Designing a minibinder for a Bacillales MarR-type protein

The target was an HTH marR-type domain-containing protein from Bacillales.

Target sequence: MNMKRNDYHLDDSLGYKLFQASRLMNSRLNRNFKDNDFNLSYEQWQVLSRLFDEDGQTQNQLAIRNERDQAGISRLIDNLIKRNLVRRVPQKDDRRVNLIYLTEETKAVQHELEALATMTINQASMNIDPKELEITLRILDQIRKNLE

Starting minibinder: SRVEYNVENAKRFFEVFIEAVRFRLEAIAELTRELAKAGGEERERIRRKLEQAKKNLALSFRVLGQLFRVDLQSIRWAMKQEREERRRRGQ

Co-folded model of the target and the binder:
């Protein structure tokens, strides 16, 4: 018999619901990319999306903007380089610092990648009232603020 | 309304997509004109660029079809919700 005041259930908890929703969205994004001949994780898409907004960033800038540690961002970038999606260029004023640039092949498919990301969001939010989705996003923002 | 919101979202995406297709067609037309004037190794380089541009255009249409189907499902869902709300209020 559960204690009435401390009736914690994992399946109903905020943490579990956030974890499962995020995992399923990431999995669907990965599948949508793969079905269209792209092999991108959500984290790799985040890096590309940042570069579509502003090409030529350092690994430090990308790590900070994506809230990831240096080892994690370095592995993502190395994989993207190996697949010819980005390239590393020494900075003109300080050759010890490298800038990360999109390749021409990646720039050529920007709209398609963004459309697939949009489709993933639309699939995840299907059957959700747009007003309720807006409220949910505000709640998620507040949760982040509370935990910073 | 939910229906109007979902239709407007679909229209906004479609407008962006049409603009992208137009740019790709203009690029193909330009490469075709350059190919007609080029010789030697330059002609082969332009030919490869043209083939890639055509592949990218085909990808654009394939992705559009996938997203359009998702958007239609969202519109149908919104129409169903509005009918259910009218039914509940009519009781």

Every structure and effect described here comes from computational prediction, and none was measured.

1. The first trial made R24H in helix 1 of the starting design, which served as the initial reference. The binder's Arg24 had formed a salt bridge with target Glu112 and a hydrogen bond to the backbone of target Ala108. The variant ranked far higher and became the new reference. His24 hydrogen-bonded to Glu112, and the binder's neighboring Phe23 now rested against Ala108. The shorter side chain probably let this part of the helix sit more snugly while still giving the glutamate a polar partner.

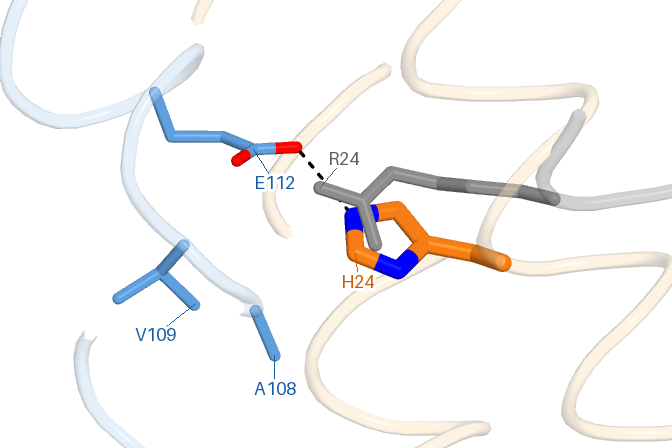
R24H beside target Ala108, Val109 and Glu112, with the old side chain in gray, the new one in orange and target residues in blue. In every panel, a dashed line is a polar contact in that particular model; a bond that most other predictions lack is treated as absent in the text.

2. A20S added a hydroxyl to a helix 1 alanine that lay against target His111. This edit was predicted to diminish binding and was dropped. Ser20 kept the His111 contact and added a hydrogen bond to target Glu112. A hydroxyl gives up contact with water when it enters an interface, and the new bond may not have repaid that cost.

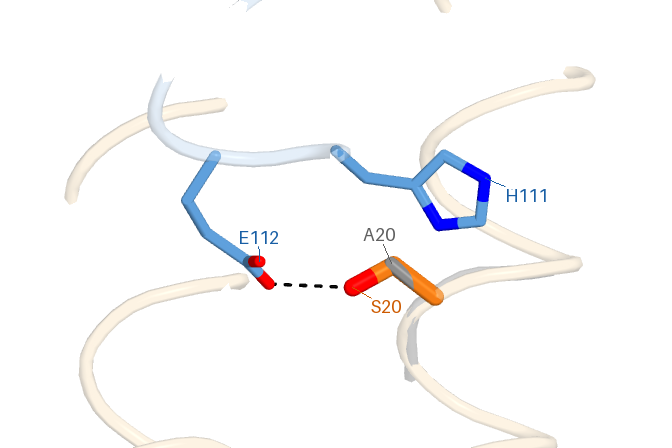
A20S with target His111 and Glu112.

3. In helix 2, Q66I replaced a glutamine that hydrogen-bonded to target Asn36 and leaned on target Met119. The result ranked far lower than the reference. The complex could not be modelled reliably, leaving the contacts of Ile66 unknown. Isoleucine is shorter, branched near the backbone and has no polar tip, so it plausibly could not span both target residues as glutamine had.

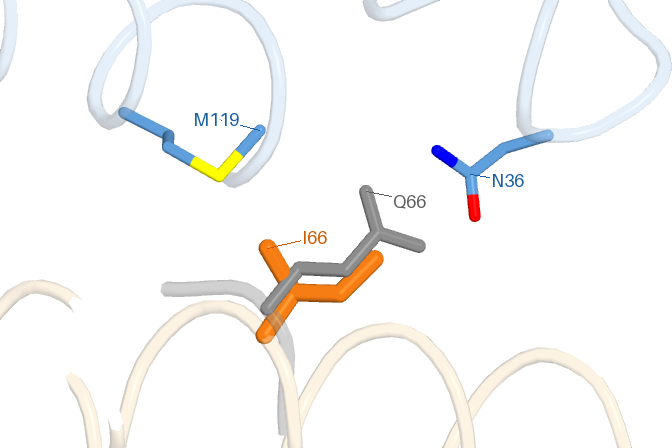
The Q66I site with target Asn36 and Met119.

4. N6H altered an asparagine near the start of helix 1 that had no consistent contact with the target. The ranking hardly moved, and the reference kept Asn6. His6 only grazed target Pro130, suggesting that this position lay too near the edge of the interface to contribute much.

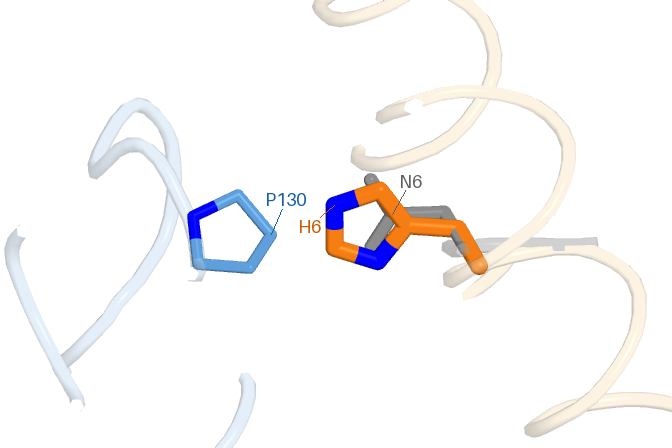
N6H near target Pro130.

5. Q73F put an aromatic ring in helix 2, where the binder's Gln73 had rested on target Met126. It ranked lower and was set aside. Phe73 met the same methionine, ordinarily a good partner for a ring, so the contacts did not explain the decline.

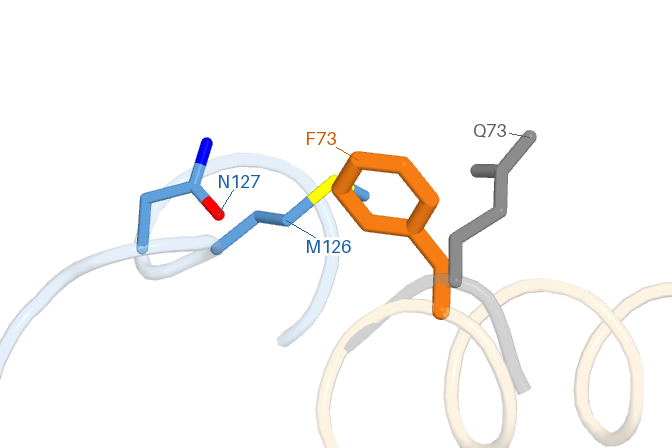
Q73F with target Met126 and Asn127.

6. R62Y+V63A changed adjacent helix 2 residues. Arg62 had made a hydrogen bond to target Asn36 and a salt bridge with target Asp37, while Val63 sat against target Leu116. Together the edits were predicted to diminish binding greatly, and neither was kept. No dependable bound arrangement emerged. Losing a charge pair and some hydrophobic bulk at once may have undermined this stretch, though the trial could not divide the blame.

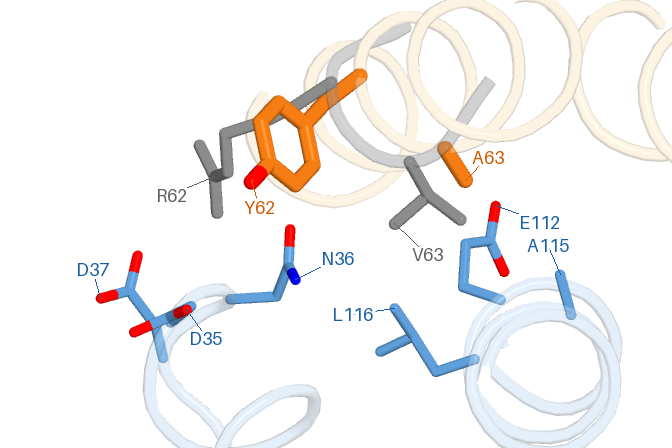
R62Y+V63A laid onto the reference's pose, with target Asp35, Asn36, Asp37, Glu112, Ala115 and Leu116.

7. L64F enlarged a helix 2 leucine that had made no lasting contact with the target. This variant ranked higher and took over as the reference. Phe64 lay against target His111, Glu112 and Ala115, and the binder's Phe13 picked up a contact with target Thr118. The ring apparently reached a surface that leucine could not, with the small Ala115 leaving room for it.

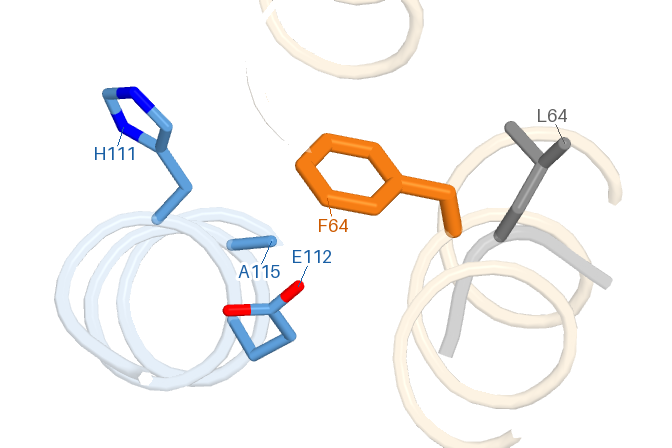
L64F with target His111, Glu112 and Ala115.

8. With R62L, a leucine took the place of the binder arginine that bonded to target Asn36 and Asp37. Predicted binding diminished, so Arg62 stayed. Leu62 merely brushed Asn36. Elsewhere, binder Glu19 gained a contact with target His111, and binder Leu67 lost one with target Thr118. The likeliest cause was the loss of the salt bridge and hydrogen bond, neither of which a hydrocarbon side chain can supply.

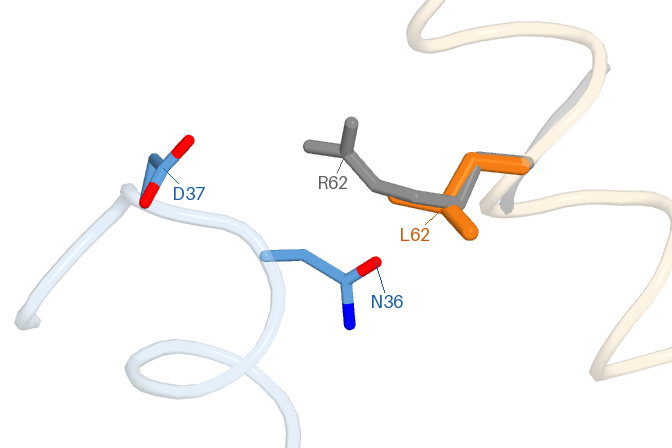
R62L with target Asn36 and Asp37.

9. V63A+L67R changed two hydrophobic residues a turn apart on helix 2. Val63 had touched target Asn36, Glu112 and Leu116, and Leu67 had covered target Ala115, Thr118 and Met119. The pair ranked far lower and was discarded. Ala63 retained only Leu116 and Arg67 only Met119, while binder Asn56 and Leu59 lost contact with target Val109 and Glu112, respectively. Shrinking one side chain and putting a charge on a largely nonpolar patch probably loosened the center of the interface, but neither edit was tested alone.

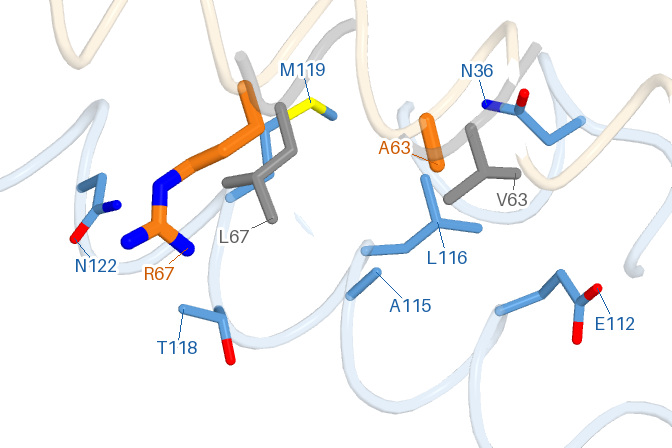
V63A+L67R with target Asn36, Glu112, Ala115, Leu116, Thr118, Met119 and Asn122.

10. Farther along helix 2, W77E replaced a tryptophan that both touched and hydrogen-bonded to target Asn127. The variant ranked about level with the reference, which stayed in place. Glu77 still lay against Asn127, and the binder's Gln81 now made a hydrogen bond to that residue, perhaps making up for the one lost.

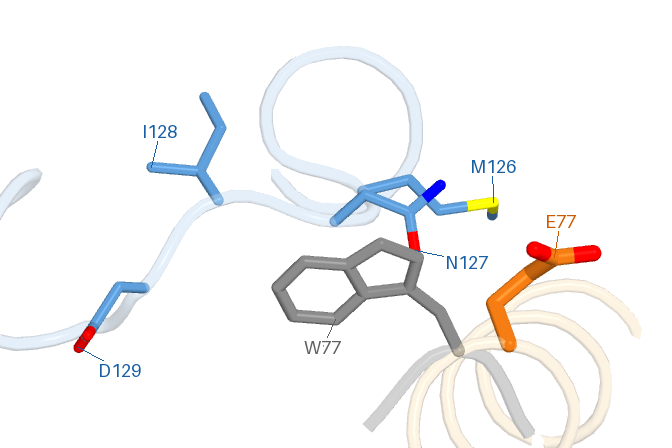
W77E with target Met126, Asn127, Ile128 and Asp129.

11. W77S swapped the same tryptophan, with its hold on target Asn127, for a much smaller serine. Predicted binding was essentially unchanged, and the edit was not adopted. Ser77 made only glancing contact with target Met126 and Asn127, while binder Gln81 settled against Asn127. Taken with the previous trial, this suggested that the large indole ring added little at this target loop.

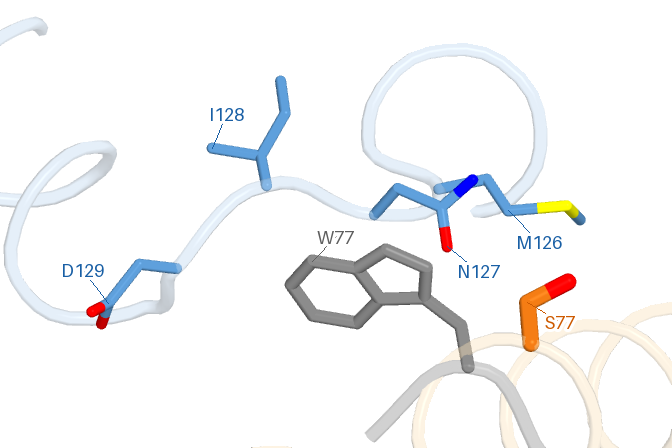
W77S with target Met126, Asn127, Ile128 and Asp129.

12. L67Y placed a tyrosine where the binder's Leu67 met target Ala115, Thr118 and Met119. It ranked about the same, leaving leucine in the reference. Tyr67 preserved those contacts and added a hydrogen bond to target Asn122. Covering the patch seemed to be what counted, since the extra bond brought no clear net benefit.

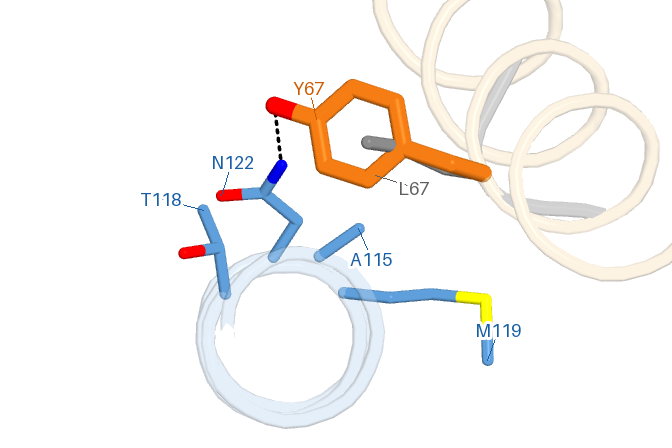
L67Y with target Ala115, Thr118, Met119 and Asn122.

13. F13N+W77E removed an aromatic residue from each binder helix. Phe13 had rested on target Thr118, and Trp77 had engaged target Asn127. The combination was predicted to boost binding, and both edits passed into the new reference. Asn13 only skimmed target Thr118 and Asn122, while Glu77 lay against target Met126 and Asn127. Binder Gln81 gained a hydrogen bond to Asn127, and binder Arg62 lost its bond to target Asn36. Because W77E alone had been neutral against the same reference, the gain probably depended on F13N, by itself or in concert with W77E. The contacts offered no clear mechanism.

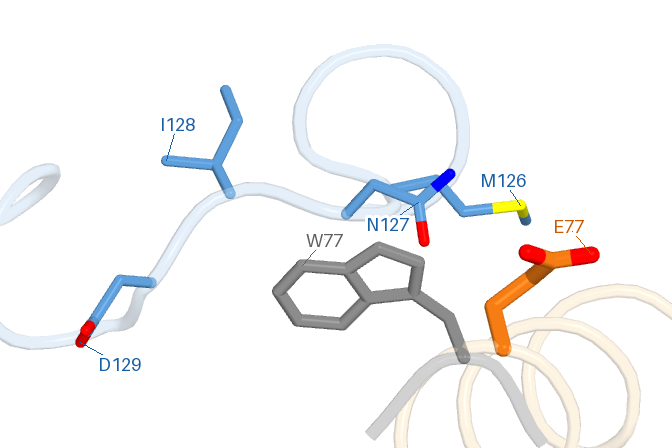
The W77E edit of this pair, with target Met126, Asn127, Ile128 and Asp129.

14. A20K introduced a long, charged side chain where the binder's Ala20 sat against target His111. The design ranked far lower, and alanine was retained. Lys20 formed a salt bridge with target Glu112 and hydrogen bonds to His111 and the backbone of target Ala108. However, binder Phe23 lost its contact with Ala108, binder Arg2 its packing against target Asp129, and binder Gln81 its bond to target Asn127. Since serine had also added a polar bond here and ranked lower, the site appeared to suit a small nonpolar residue, and lysine's bulk may have shifted the whole binder.

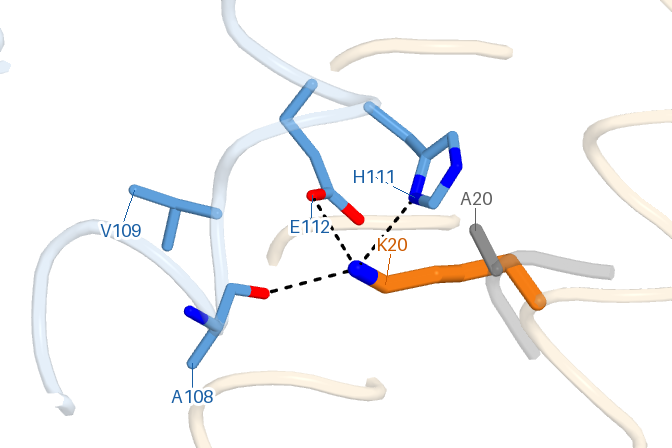
A20K with target Ala108, Val109, His111 and Glu112.

15. F64K exchanged the helix 2 ring lying on target His111 and Ala115 for a lysine. The edit was predicted to diminish binding and went no further. Lys64 reached Ala115 but no longer His111. Like the earlier leucine, it presumably lacked the broad, flat face that let phenylalanine cover both.

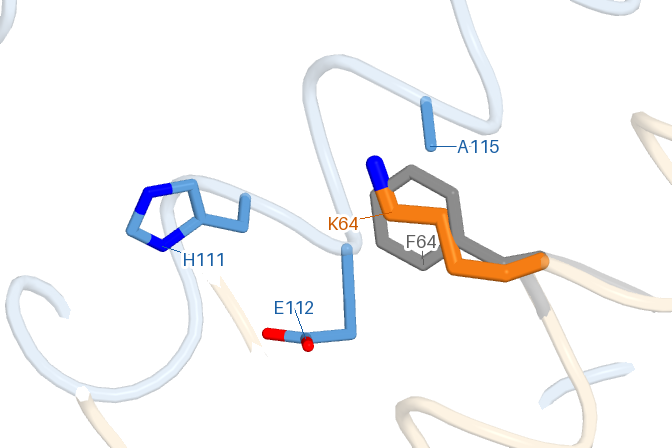
F64K with target His111, Glu112 and Ala115.

16. N56S shortened a helix 2 asparagine that rested against target Val109. A lower ranking followed, so the reference kept Asn56. Ser56 came only into faint contact with target Val109 and Glu112. Polar side chains can contribute through shape as well as hydrogen bonds, and serine was probably too short to fill this space.

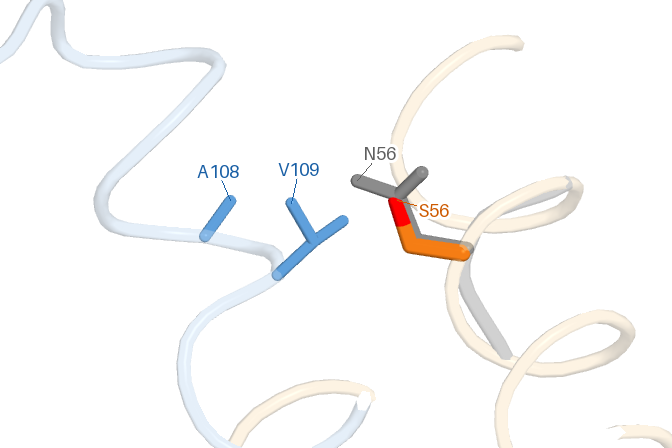
N56S with target Ala108 and Val109.

17. E19Q removed the charge from a helix 1 glutamate that lightly touched target His111. It made no appreciable difference to the ranking and was left out. Gln19 was just as marginal a partner for His111, implying that the charge had mattered little.

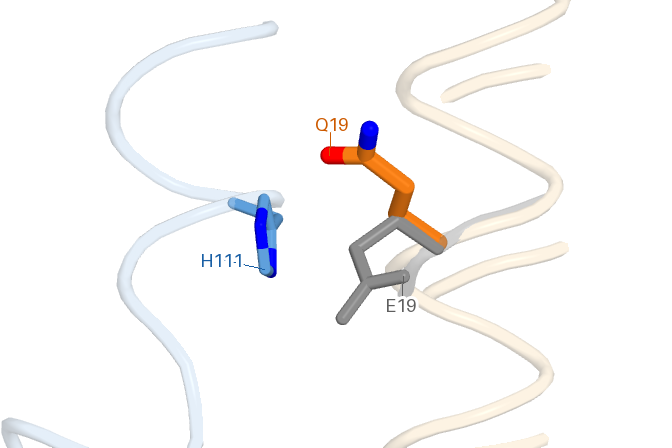
E19Q near target His111.

18. E77Q made the same acid-to-amide swap in helix 2, where Glu77 lay against target Met126 and Asn127. The variant ranked roughly even with the reference and did not replace it. Gln77 kept both contacts, although binder Gln81 lost its hydrogen bond to Asn127 and binder Arg2 its packing against target Asp129. Neither those interactions nor the negative charge seemed essential.

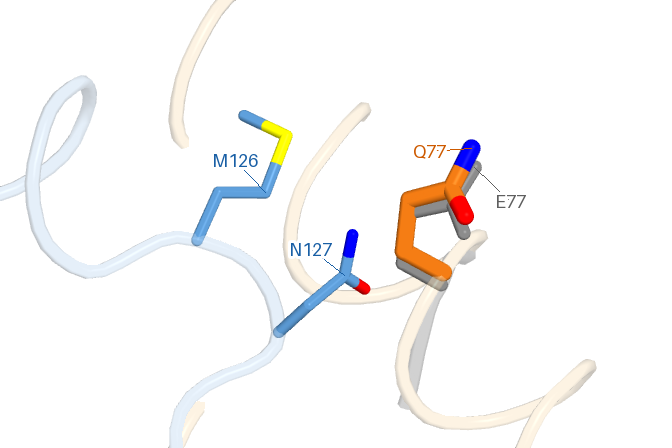
E77Q with target Met126 and Asn127.

19. F64Q+D71L altered two helix 2 residues: Phe64, which covered target His111 and Ala115, and Asp71, which hydrogen-bonded to target Asn122. The pair ranked lower and was not kept. Gln64 scarcely reached His111, and Leu71 touched Asn122 without bonding to it. Binder Asn9 gained a hydrogen bond to Asn122, while binder Gln81 lost its bond to target Asn127. A cost from removing the ring would fit the other results at position 64, but the share due to D71L remained unknown.

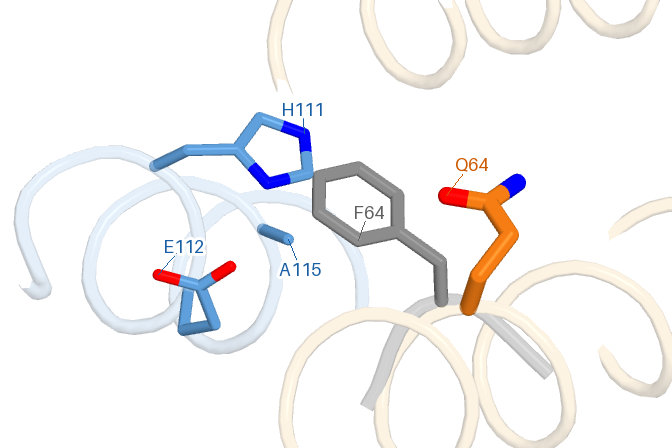
The F64Q edit of this pair, with target His111, Glu112 and Ala115.

The best design overall carried F13N+R24H+L64F+W77E. It ranked far higher than the start, and its interface was predicted with confidence.

Final minibinder: SRVEYNVENAKRNFEVFIEAVRFHLEAIAELTRELAKAGGEERERIRRKLEQAKKNLALSFRVFGQLFRVDLQSIREAMKQEREERRRRGQ

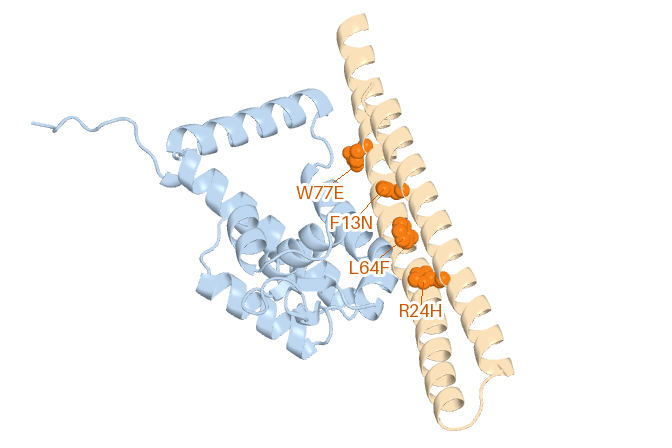
The whole final complex, with the target in pale blue, the binder in pale orange and the side chains that differ from the start as orange spheres.

The predictions favored a binder that laid a mostly hydrophobic face along the target helix from Ala108 to Gln123. On binder helix 2, that face comprised Leu59, Val63, Phe64, Leu67 and Val70. Position 64 did best with an aromatic ring, position 67 accepted leucine or tyrosine, and position 56 preferred the reach of asparagine to that of serine. Alongside them, the predictions favored long polar side chains, with Arg62 pairing with target Asp37 and Gln66 bonding to target Asn36.

On binder helix 1, the preferred residues were a small alanine at 20, facing target His111, and histidine over arginine at 24, facing target Glu112. Asparagine was favored over phenylalanine at 13, at least alongside Glu77. Binder positions 6, 19 and 77 were indifferent to the single edits tried.

The changes to avoid, on these predictions, were larger or polar side chains at binder position 20, hydrophobic replacements at 62, 66 and 73, loss of the ring at 64, and a shrunken 63 combined with a charged 67. Extra hydrogen bonds and salt bridges did not by themselves raise the ranking, and a close fit against the target helix appeared to matter more.